A nanobody against bacterial ribosome-binding factor A, mutation by mutation

The target is ribosome-binding factor A from bacteria, a small protein that helps the small ribosomal subunit mature. The chain used here may be one domain of it.

Target sequence: MSIRTQRIGKEIQRIISDLLLKGELHDPRFAGMISFTKVDVAPDIRSAKVFYSCLGDEMELAATAEAIESARGFIQSEVAAQLVIRYSPKLSFHRDDSIAYGDKIERMLDKMVLDDD

The site combines one face of a helix near the start of the chain with nearby loops. The helix offers Ile3, Arg4, Arg7, Ile8 and Glu11, and Gln82 lies at the end of another helix. The loops add Ser2, Ile45 and the run Leu83, Val84, Ile85, Arg86 and Tyr87. The surface is therefore greasy in places and strongly positive in others, with exposed backbone along the 83–87 loop.

The binder is a nanobody, a single antibody domain that binds through three loops, CDR1, CDR2 and CDR3. Its residues are numbered sequentially along the chain.

Starting design: EVQLVESGGGLVQPGGSLRLSCAASGFTFRRSAMAWFRQAPGKEREFVAESIGNIGPFYGASVVGRFTMSRDDSKNTVYLQMNSLRAEDTAVYYCAADVEGYPDDSYDYWGQGTLVTVSS

In silico complex, binder last:
Amino acid sequence: MSIRTQRIGKEIQRIISDLLLKGELHDPRFAGMISFTKVDVAPDIRSAKVFYSCLGDEMELAATAEAIESARGFIQSEVAAQLVIRYSPKLSFHRDDSIAYGDKIERMLDKMVLDDD
Amino acid sequence: EVQLVESGGGLVQPGGSLRLSCAASGFTFRRSAMAWFRQAPGKEREFVAESIGNIGPFYGASVVGRFTMSRDDSKNTVYLQMNSLRAEDTAVYYCAADVEGYPDDSYDYWGQGTLVTVSS
Repeated sequence: MSIRTQRIGKEIQRIISDLLLKGELHDPRFAGMISFTKVDVAPDIRSAKVFYSCLGDEMELAATAEAIESARGFIQSEVAAQLVIRYSPKLSFHRDDSIAYGDKIERMLDKMVLDDD
Repeated sequence: EVQLVESGGGLVQPGGSLRLSCAASGFTFRRSAMAWFRQAPGKEREFVAESIGNIGPFYGASVVGRFTMSRDDSKNTVYLQMNSLRAEDTAVYYCAADVEGYPDDSYDYWGQGTLVTVSS
């Protein structure tokens, strides 16, 4: 992976994460804790794999996957609008296999927040 | 015809500042990757800064915090603001563009360069 594709991937990750943070992904099925963890841009910049992790039970995980598929067109359109580069990569969405590790770290952080009284 | 014309080089004292310009023509500037490179005598060409369309800018480790790259799409021009200049910054500075290739760390077109000399 070249330095330039890594830089484009980080910018795509920032754009998508910002949509989520600002509540622009309006689907109520975004009920679980979700984060976009990595974007792998292909060498020709015509495609990119967007990885996400989600905390929740099996119902919440399934709901999140459905919400992402429903929002695919909107996310693709927003990324294309915000990237002024030669190609706007076609996005595919994949769950991050390291979800168990991320869940462990986040529960540690949540415990710290709950103890802040 | 693709043309890249650097300007703004000259002699400056250590700690001083200088602003380079690169006027571009003959291609779709707005979406192109634009970069600054430099080459000191007897050394290999060194990456200085890059802007990938509207993504960036990104900097080489030796200049981060001291140099600022910007672009003006209305004038098809990129700039390099060089602050806190050091003797080690003495080099010919080149503007480069990736117009027809993929954004894979390569550049298709290069300017003739502008000399920056940092000396007491």

In CDR1, the binder's Arg30 and Arg31 lie against the target's Val84. In CDR2, Glu50 forms salt bridges with the target's Arg4 and Arg7, Asn54 hydrogen-bonds to the loop backbone, and Ile55 sits among Ile8, Glu11, Leu83 and Ile85. In CDR3, Asp98 pairs with Arg4, and Asp105 and Tyr107 add hydrogen bonds nearby. All structures and binding outcomes described here are computed predictions; none has been measured in a laboratory.

The first mutant carries F58H in CDR2 with Y102P and D105N in CDR3. It scores about level with the starting design, which remains the best design so far. His58 still contacts the target's Arg7 and adds Ile3. Tyr102 has only a marginal contact with Arg4 and Arg86, and Pro102 has none that lasts. Asn105 keeps a hydrogen bond to Arg4 but loses those to the backbone of Ile3 and Arg4. Gains and losses probably offset one another, though the three mutations cannot be separated.

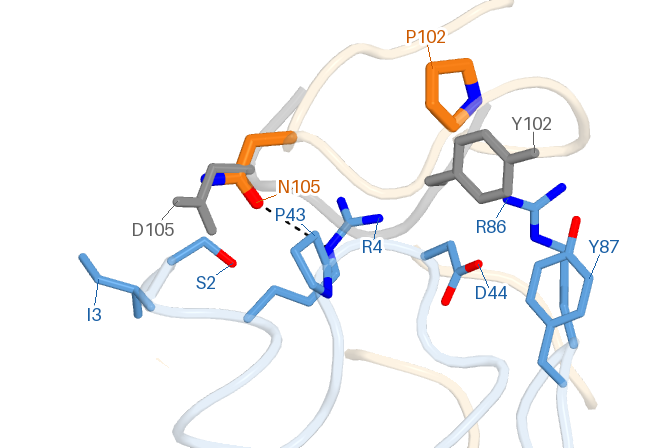
Close-up of D105N and Y102P near target residues Arg4, Asp44 and Arg86, with the old side chains gray, the new ones orange and the target's residues blue. These views use one predicted model apiece and draw its polar contacts as dashes; some don't hold up in repeat predictions, and the text doesn't count them.

The next mutant joins N54W in CDR2 to S106Q in CDR3. It scores far below the best design so far, which is kept. Asn54 had used its side chain to hydrogen-bond to the backbone of the target's Gln82 and Val84, with a further backbone-to-backbone bond to Val84. Ser106 had offered a backbone hydrogen bond to Arg4. With both changed, the model gives no reliable placement, so new contacts cannot be described. Tryptophan's bulk is a likely problem, but this pair alone cannot assign the blame.

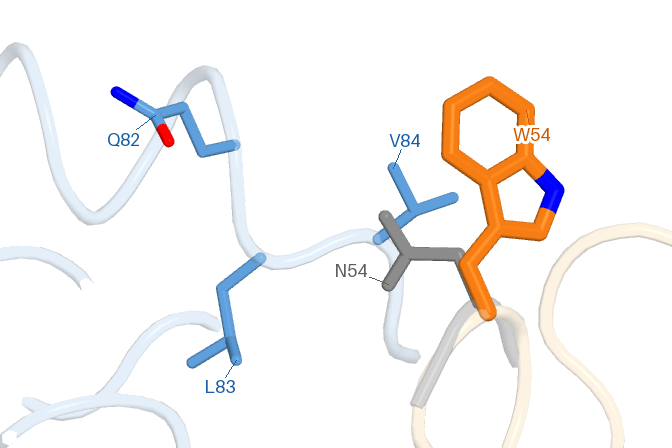
Close-up of N54W with target residues Gln82, Leu83 and Val84.

N54W is then made by itself. This mutant also scores far below the best design so far, and Asn54 stays. The single mutation is thus enough for a large predicted loss, while the effect of S106Q remains unknown. Again the placement is unreliable. The likely reason is that a large, mostly nonpolar ring system cannot replace a compact polar side chain that bonds to loop backbone.

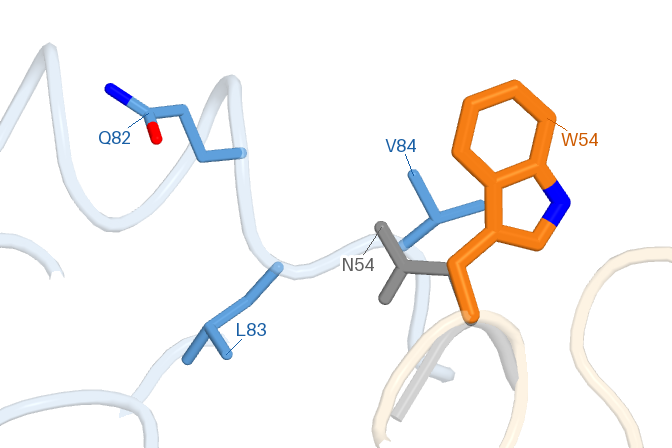
Close-up of N54W as a single mutation, with target residues Gln82, Leu83 and Val84.

Another mutant combines R30P in CDR1 with D98E and Y107R in CDR3. It scores below the best design so far and is set aside. Pro30 has only a slight contact with the target's Val84, where Arg30 lay firmly against it. Glu98 preserves the salt bridge to Arg4. Tyr107 had hydrogen-bonded to that same Arg4, but Arg107 brings a second positive charge close to it. Repulsion between like charges may contribute, although no single mutation can be held responsible.

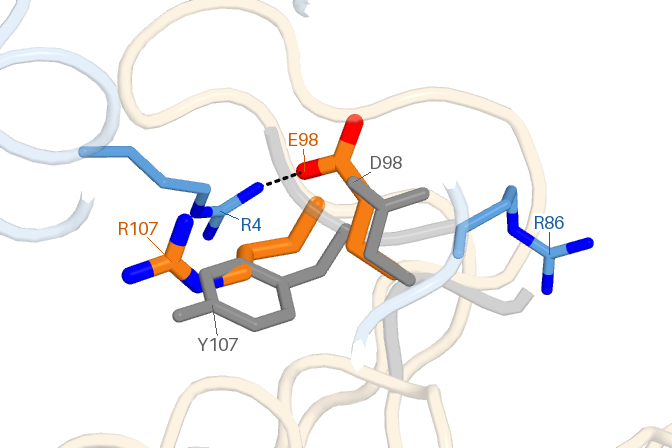
Close-up of D98E and Y107R beside target residues Arg4 and Arg86.

Y102D, in CDR3, is tested alone. The mutant scores about level with the best design so far, which is unchanged. Neither Tyr102 nor Asp102 does more than graze the target's Arg4. Nearby, Asp105 gains a salt bridge to Arg4 while Ser106 loses its backbone hydrogen bond to it. A side chain that contributes little contact can probably be exchanged at little cost.

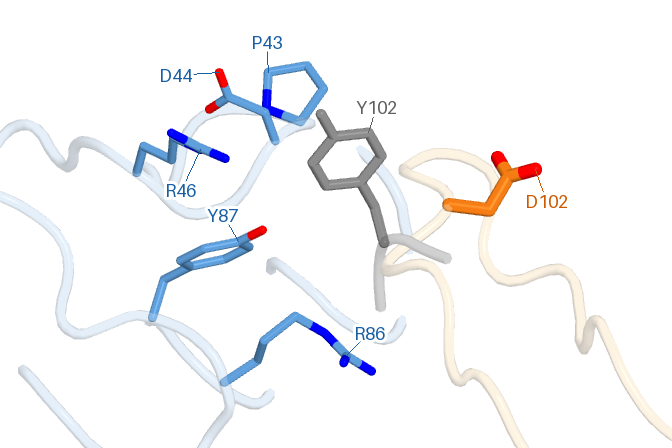
Close-up of Y102D with target residues Asp44, Arg46, Arg86 and Tyr87.

The following mutant has N54Q in CDR2 and G101K and S106D in CDR3. It scores below the best design so far and is not kept. Gln54 retains the backbone-to-backbone bond to the target's Val84, but its side chain no longer bonds to the backbone of Gln82 and Val84. Lys101 only skims Arg4 and Arg86, and Asp106 loses the backbone hydrogen bond to Arg4. Glutamine's extra length may spoil the fit at 54, but the mutations come as a set.

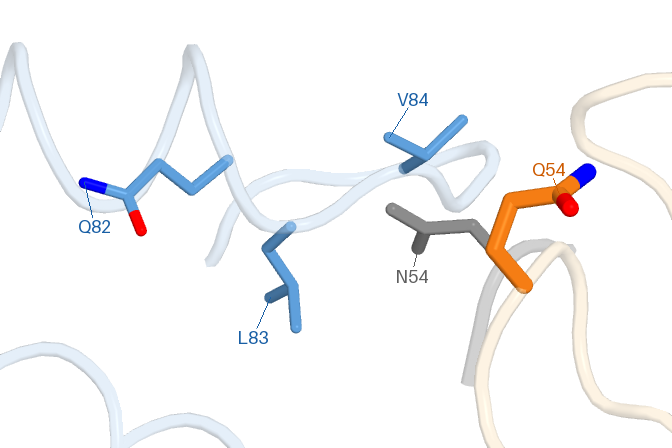
Close-up of N54Q with target residues Gln82, Leu83 and Val84.

V99W places a tryptophan in CDR3. This mutant scores above the best design so far and takes its place. Val99 had only a fleeting contact with the target's Arg86. Trp99 lies against that arginine, and its backbone hydrogen-bonds to it. Because the mutation stands alone, the predicted gain belongs to it, and a broad aromatic surface against the long arginine side chain is a plausible cause.

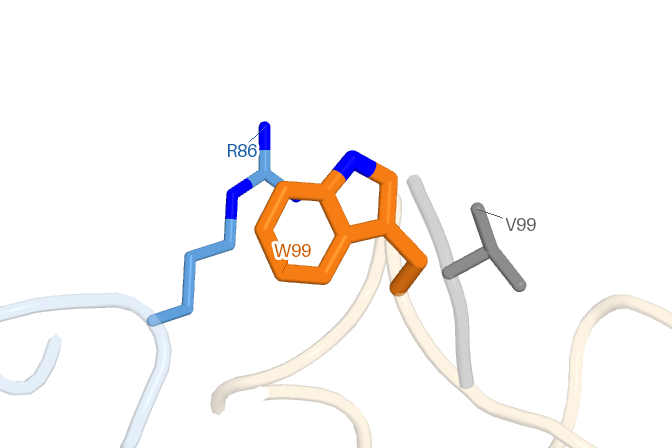
Close-up of V99W beside target residue Arg86.

On this new background, D98L replaces a CDR3 acid with a greasy residue. The mutant scores about level with the best design so far, so Asp98 stays. Leu98 still touches the target's Arg4 but gives up the salt bridge. Ser106 regains a backbone hydrogen bond to Arg4, while Tyr102 loses its own, along with contact to Ile85. Remaining nonpolar contact may partly make up for the lost charge pairing.

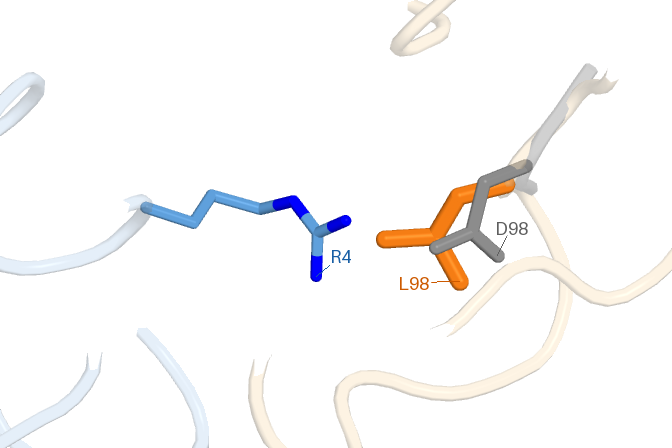
Close-up of D98L beside target residue Arg4.

G53S adds a small side chain in CDR2. The mutant scores far below the best design so far, and Gly53 is retained. Ser53 actually gains contacts: a hydrogen bond to the backbone of the target's Val84 and packing against Ile85. Yet Arg31 loses contact with Val84 and a backbone bond to Arg86, and Asn54 loses its backbone bond to Val84. Even a small side chain here may push its neighbors out of place.

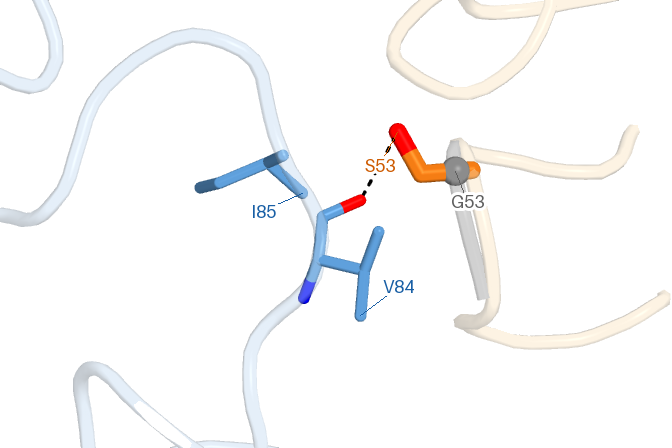
Close-up of G53S with target residues Val84 and Ile85.

The next mutant carries A33V in CDR1, G56P in CDR2 and P103E in CDR3. It scores above the best design so far and replaces it. Val33 fills in against the target's Arg4, which Ala33 scarcely reached. Pro56 gains a backbone hydrogen bond to Arg7. Pro103 had rested on Pro43, Asp44 and Ile45; Glu103 keeps the last two and adds a salt bridge to Arg46 and a hydrogen bond to Tyr87. The added contacts plausibly help, but the credit stays shared.

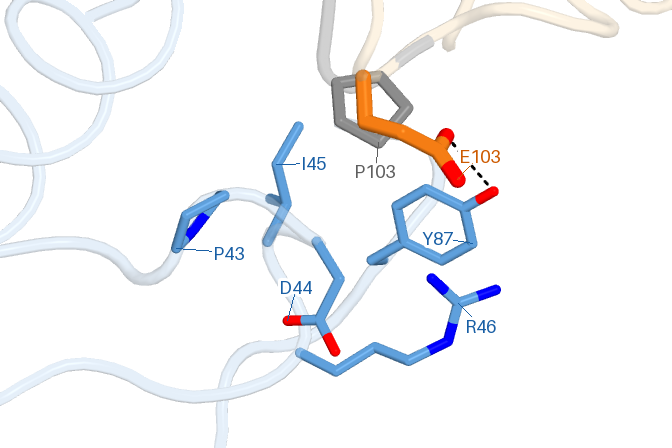
Close-up of P103E with target residues Asp44, Ile45, Arg46 and Tyr87.

N54K returns to CDR2 as a single mutation. The mutant scores below the best design so far, which keeps Asn54. Lys54 loses the side-chain hydrogen bonds to the backbone of the target's Gln82 and Val84, and its backbone now pairs with Leu83 rather than Val84. Neighboring Ile55 also loses contact with Ile85. A longer, charged side chain is probably a poor stand-in for asparagine's compact amide.

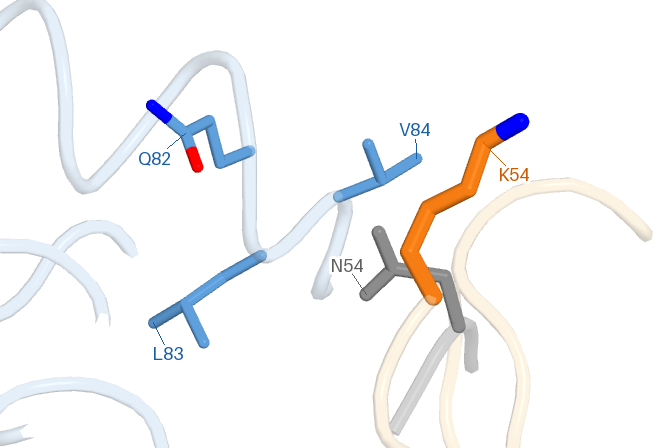
Close-up of N54K with target residues Gln82, Leu83 and Val84.

A further mutant pairs R30Y in CDR1 with G53S in CDR2. It scores far below the best design so far and is dropped. Tyr30 holds the contact with the target's Val84 that Arg30 had. Ser53 again bonds to the backbone of Val84, and again Asn54 loses its backbone bond there; Arg31 and Ile55 also lose contacts with Ile85. This fits the earlier crowding inference for Ser53, but the effect of R30Y cannot be read from the pair.

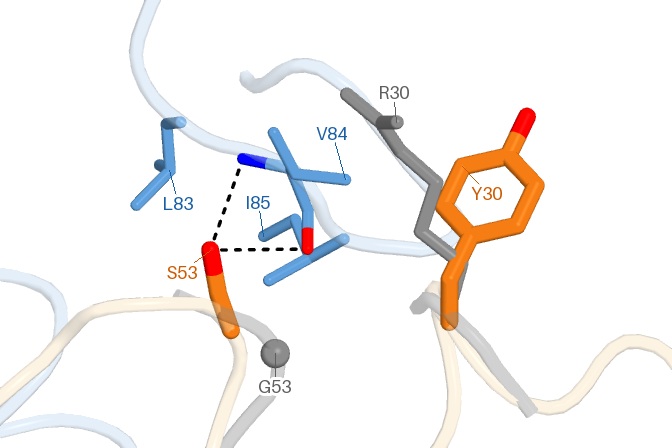
Close-up of G53S and R30Y with target residues Leu83, Val84 and Ile85.

Now R31M in CDR1, I55L in CDR2 and Y102G in CDR3 are combined. The mutant scores far below the best design so far, which is retained. Met31 keeps its packing but loses the side-chain hydrogen bond to the backbone of the target's Ile85. Leu55 loses Leu83 and Ile85. Tyr102, which in this background contacts Ile45, Ile85, Arg86 and Tyr87, becomes a glycine that hardly reaches the target. Lost side-chain surface is a likely factor, with its share at each position unresolved.

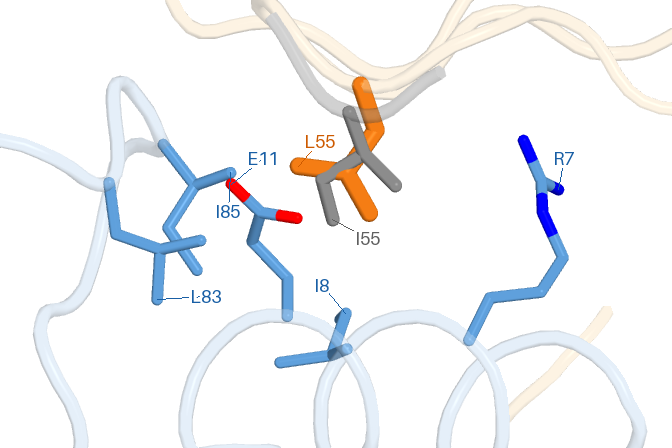
Close-up of I55L with target residues Arg7, Ile8, Glu11, Leu83 and Ile85.

I55R tests the same CDR2 position alone. The mutant scores far below the best design so far, and Ile55 remains. Ile55 nestles against the target's Ile8, Glu11, Leu83 and Ile85; for Arg55 the model offers no trustworthy placement. Putting a charged side chain among mostly greasy neighbors is probably costly, even with the acidic Glu11 close by.

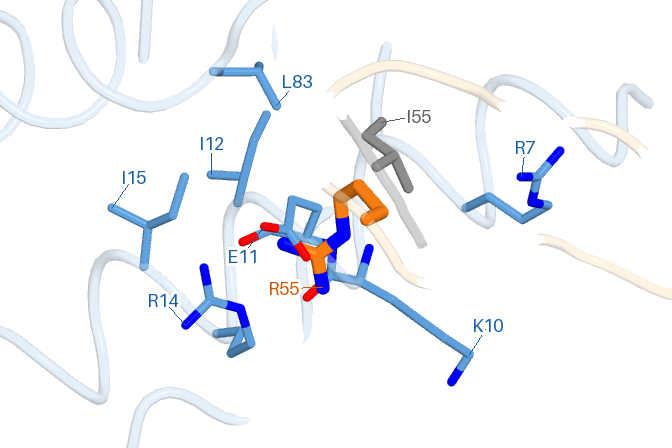
Close-up of I55R, laid onto the earlier design's pose, with target residues Arg7, Glu11 and Leu83.

The next mutant brings together R30Y in CDR1, I52Y in CDR2 and E103L in CDR3. It scores far below the best design so far and is discarded. Tyr30 still touches the target's Val84. Tyr52 keeps Arg4 and reaches Ile8 and Ile85, but loses Arg7. Leu103 has no lasting contact, so the salt bridge to Arg46 and the hydrogen bond to Tyr87 disappear. That lost polar pairing may matter, but the mutations are not isolated.

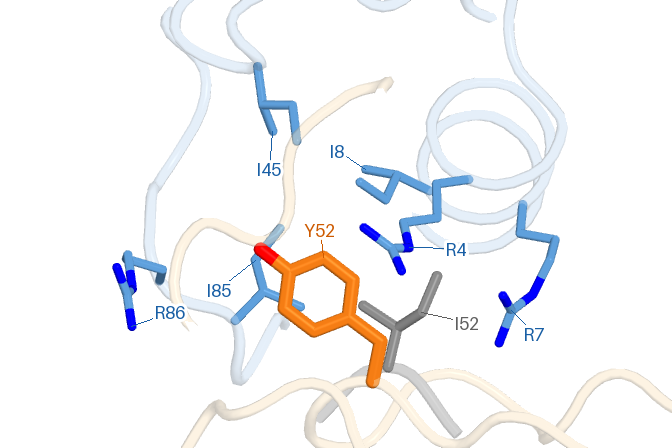
Close-up of I52Y with target residues Arg4, Arg7, Ile8 and Ile85.

V33Y changes one CDR1 residue. The mutant scores far below the best design so far, so Val33 stays. Val33 sits against the target's Arg4, whereas Tyr33 has no dependable modelled position. The likely reason is size: a tyrosine is much larger than the valine it replaces.

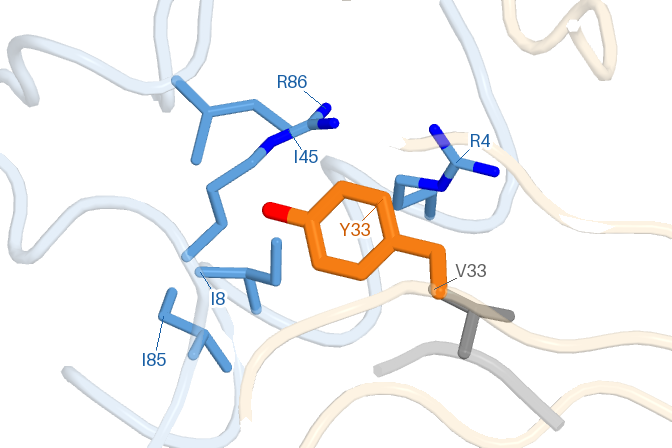
Close-up of V33Y with target residues Arg4, Ile8, Ile45, Ile85 and Arg86.

Another mutant joins P56F in CDR2 to Y102K and Y107N in CDR3. It scores far below the best design so far and is rejected. Pro56 had given a backbone hydrogen bond to the target's Arg7, and Tyr102 had spread across Ile45, Ile85, Arg86 and Tyr87. None of the replacements can be placed reliably. Lys102 would bring positive charge toward Arg4 and Arg86, a plausible but unisolated cause.

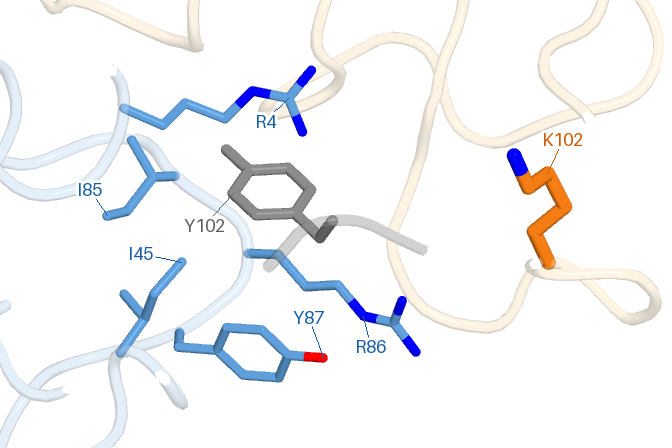
Close-up of Y102K, laid onto the earlier design's pose, with target residues Arg4, Ile45, Ile85, Arg86 and Tyr87.

The next mutant has F58L in CDR2 and E103I in CDR3. It scores above the best design so far and becomes the new best. Leu58 keeps the contact with the target's Arg7. Ile103 gives up Glu103's contacts with Asp44, Ile45, Arg46 and Tyr87, gaining a backbone hydrogen bond to Arg4, while Glu100 gains one to Arg86. These contacts do not clearly explain the improvement, and neither mutation can claim it alone.

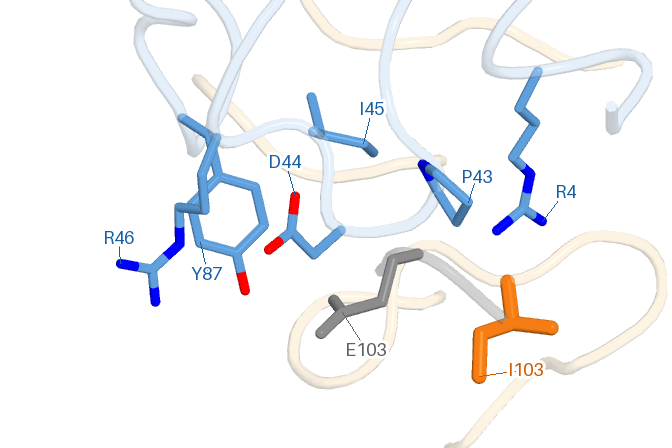
Close-up of E103I with target residues Arg4, Asp44, Ile45, Arg46 and Tyr87.

That mutant is the overall best. It scores far above the starting design, its interface is modelled with confidence, and it differs from the start by A33V, G56P, F58L, V99W and P103I.

Final design: EVQLVESGGGLVQPGGSLRLSCAASGFTFRRSVMAWFRQAPGKEREFVAESIGNIPPLYGASVVGRFTMSRDDSKNTVYLQMNSLRAEDTAVYYCAADWEGYIDDSYDYWGQGTLVTVSS

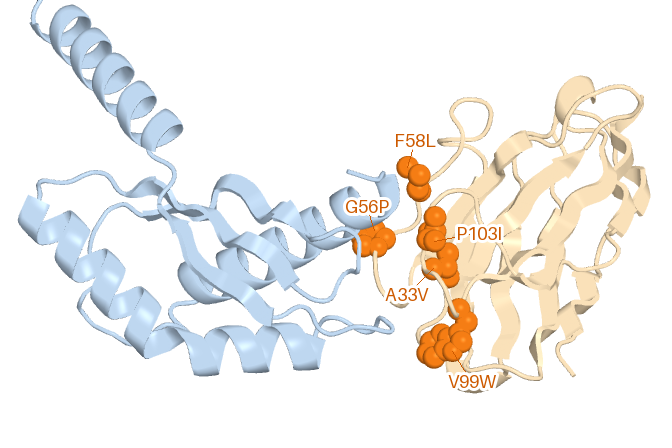
The whole final complex, with the target pale blue, the binder pale orange and the side chains that differ from the start shown as orange spheres.

For this target, the predictions favor a binder that matches the loop backbone precisely, fills the greasy patch and answers the arginines. Position 54 favors asparagine: tryptophan and lysine each lower the score alone, and glutamine does so in company. Position 53 favors glycine, since serine alone is costly. Position 55 favors a greasy, branched isoleucine; arginine fails alone, while leucine appears only in a poor combination. Position 33 accepts valine within an improving set but not tyrosine.

Opposite Arg86, tryptophan at 99 has the clearest support, as it improves the score alone. Tyr102 seems dispensable at first, but it makes broader contacts in later designs, where its replacements appear only in poor combinations. Glu50 pairs with Arg4 and Arg7 and is never varied. Acids near Arg4 suit its charge, yet leucine at 98 does about as well, so that salt bridge does not look essential.

Other preferences are less certain. Proline at 56, and leucine at 58 with isoleucine at 103, arrive in improving combinations, so their separate worth is unknown. The predictions advise against bulk at 33 and 53, and against bulk or positive charge at 54. They also disfavor a charged arginine at 55 and, more tentatively, extra positive charge near Arg4 and Arg86.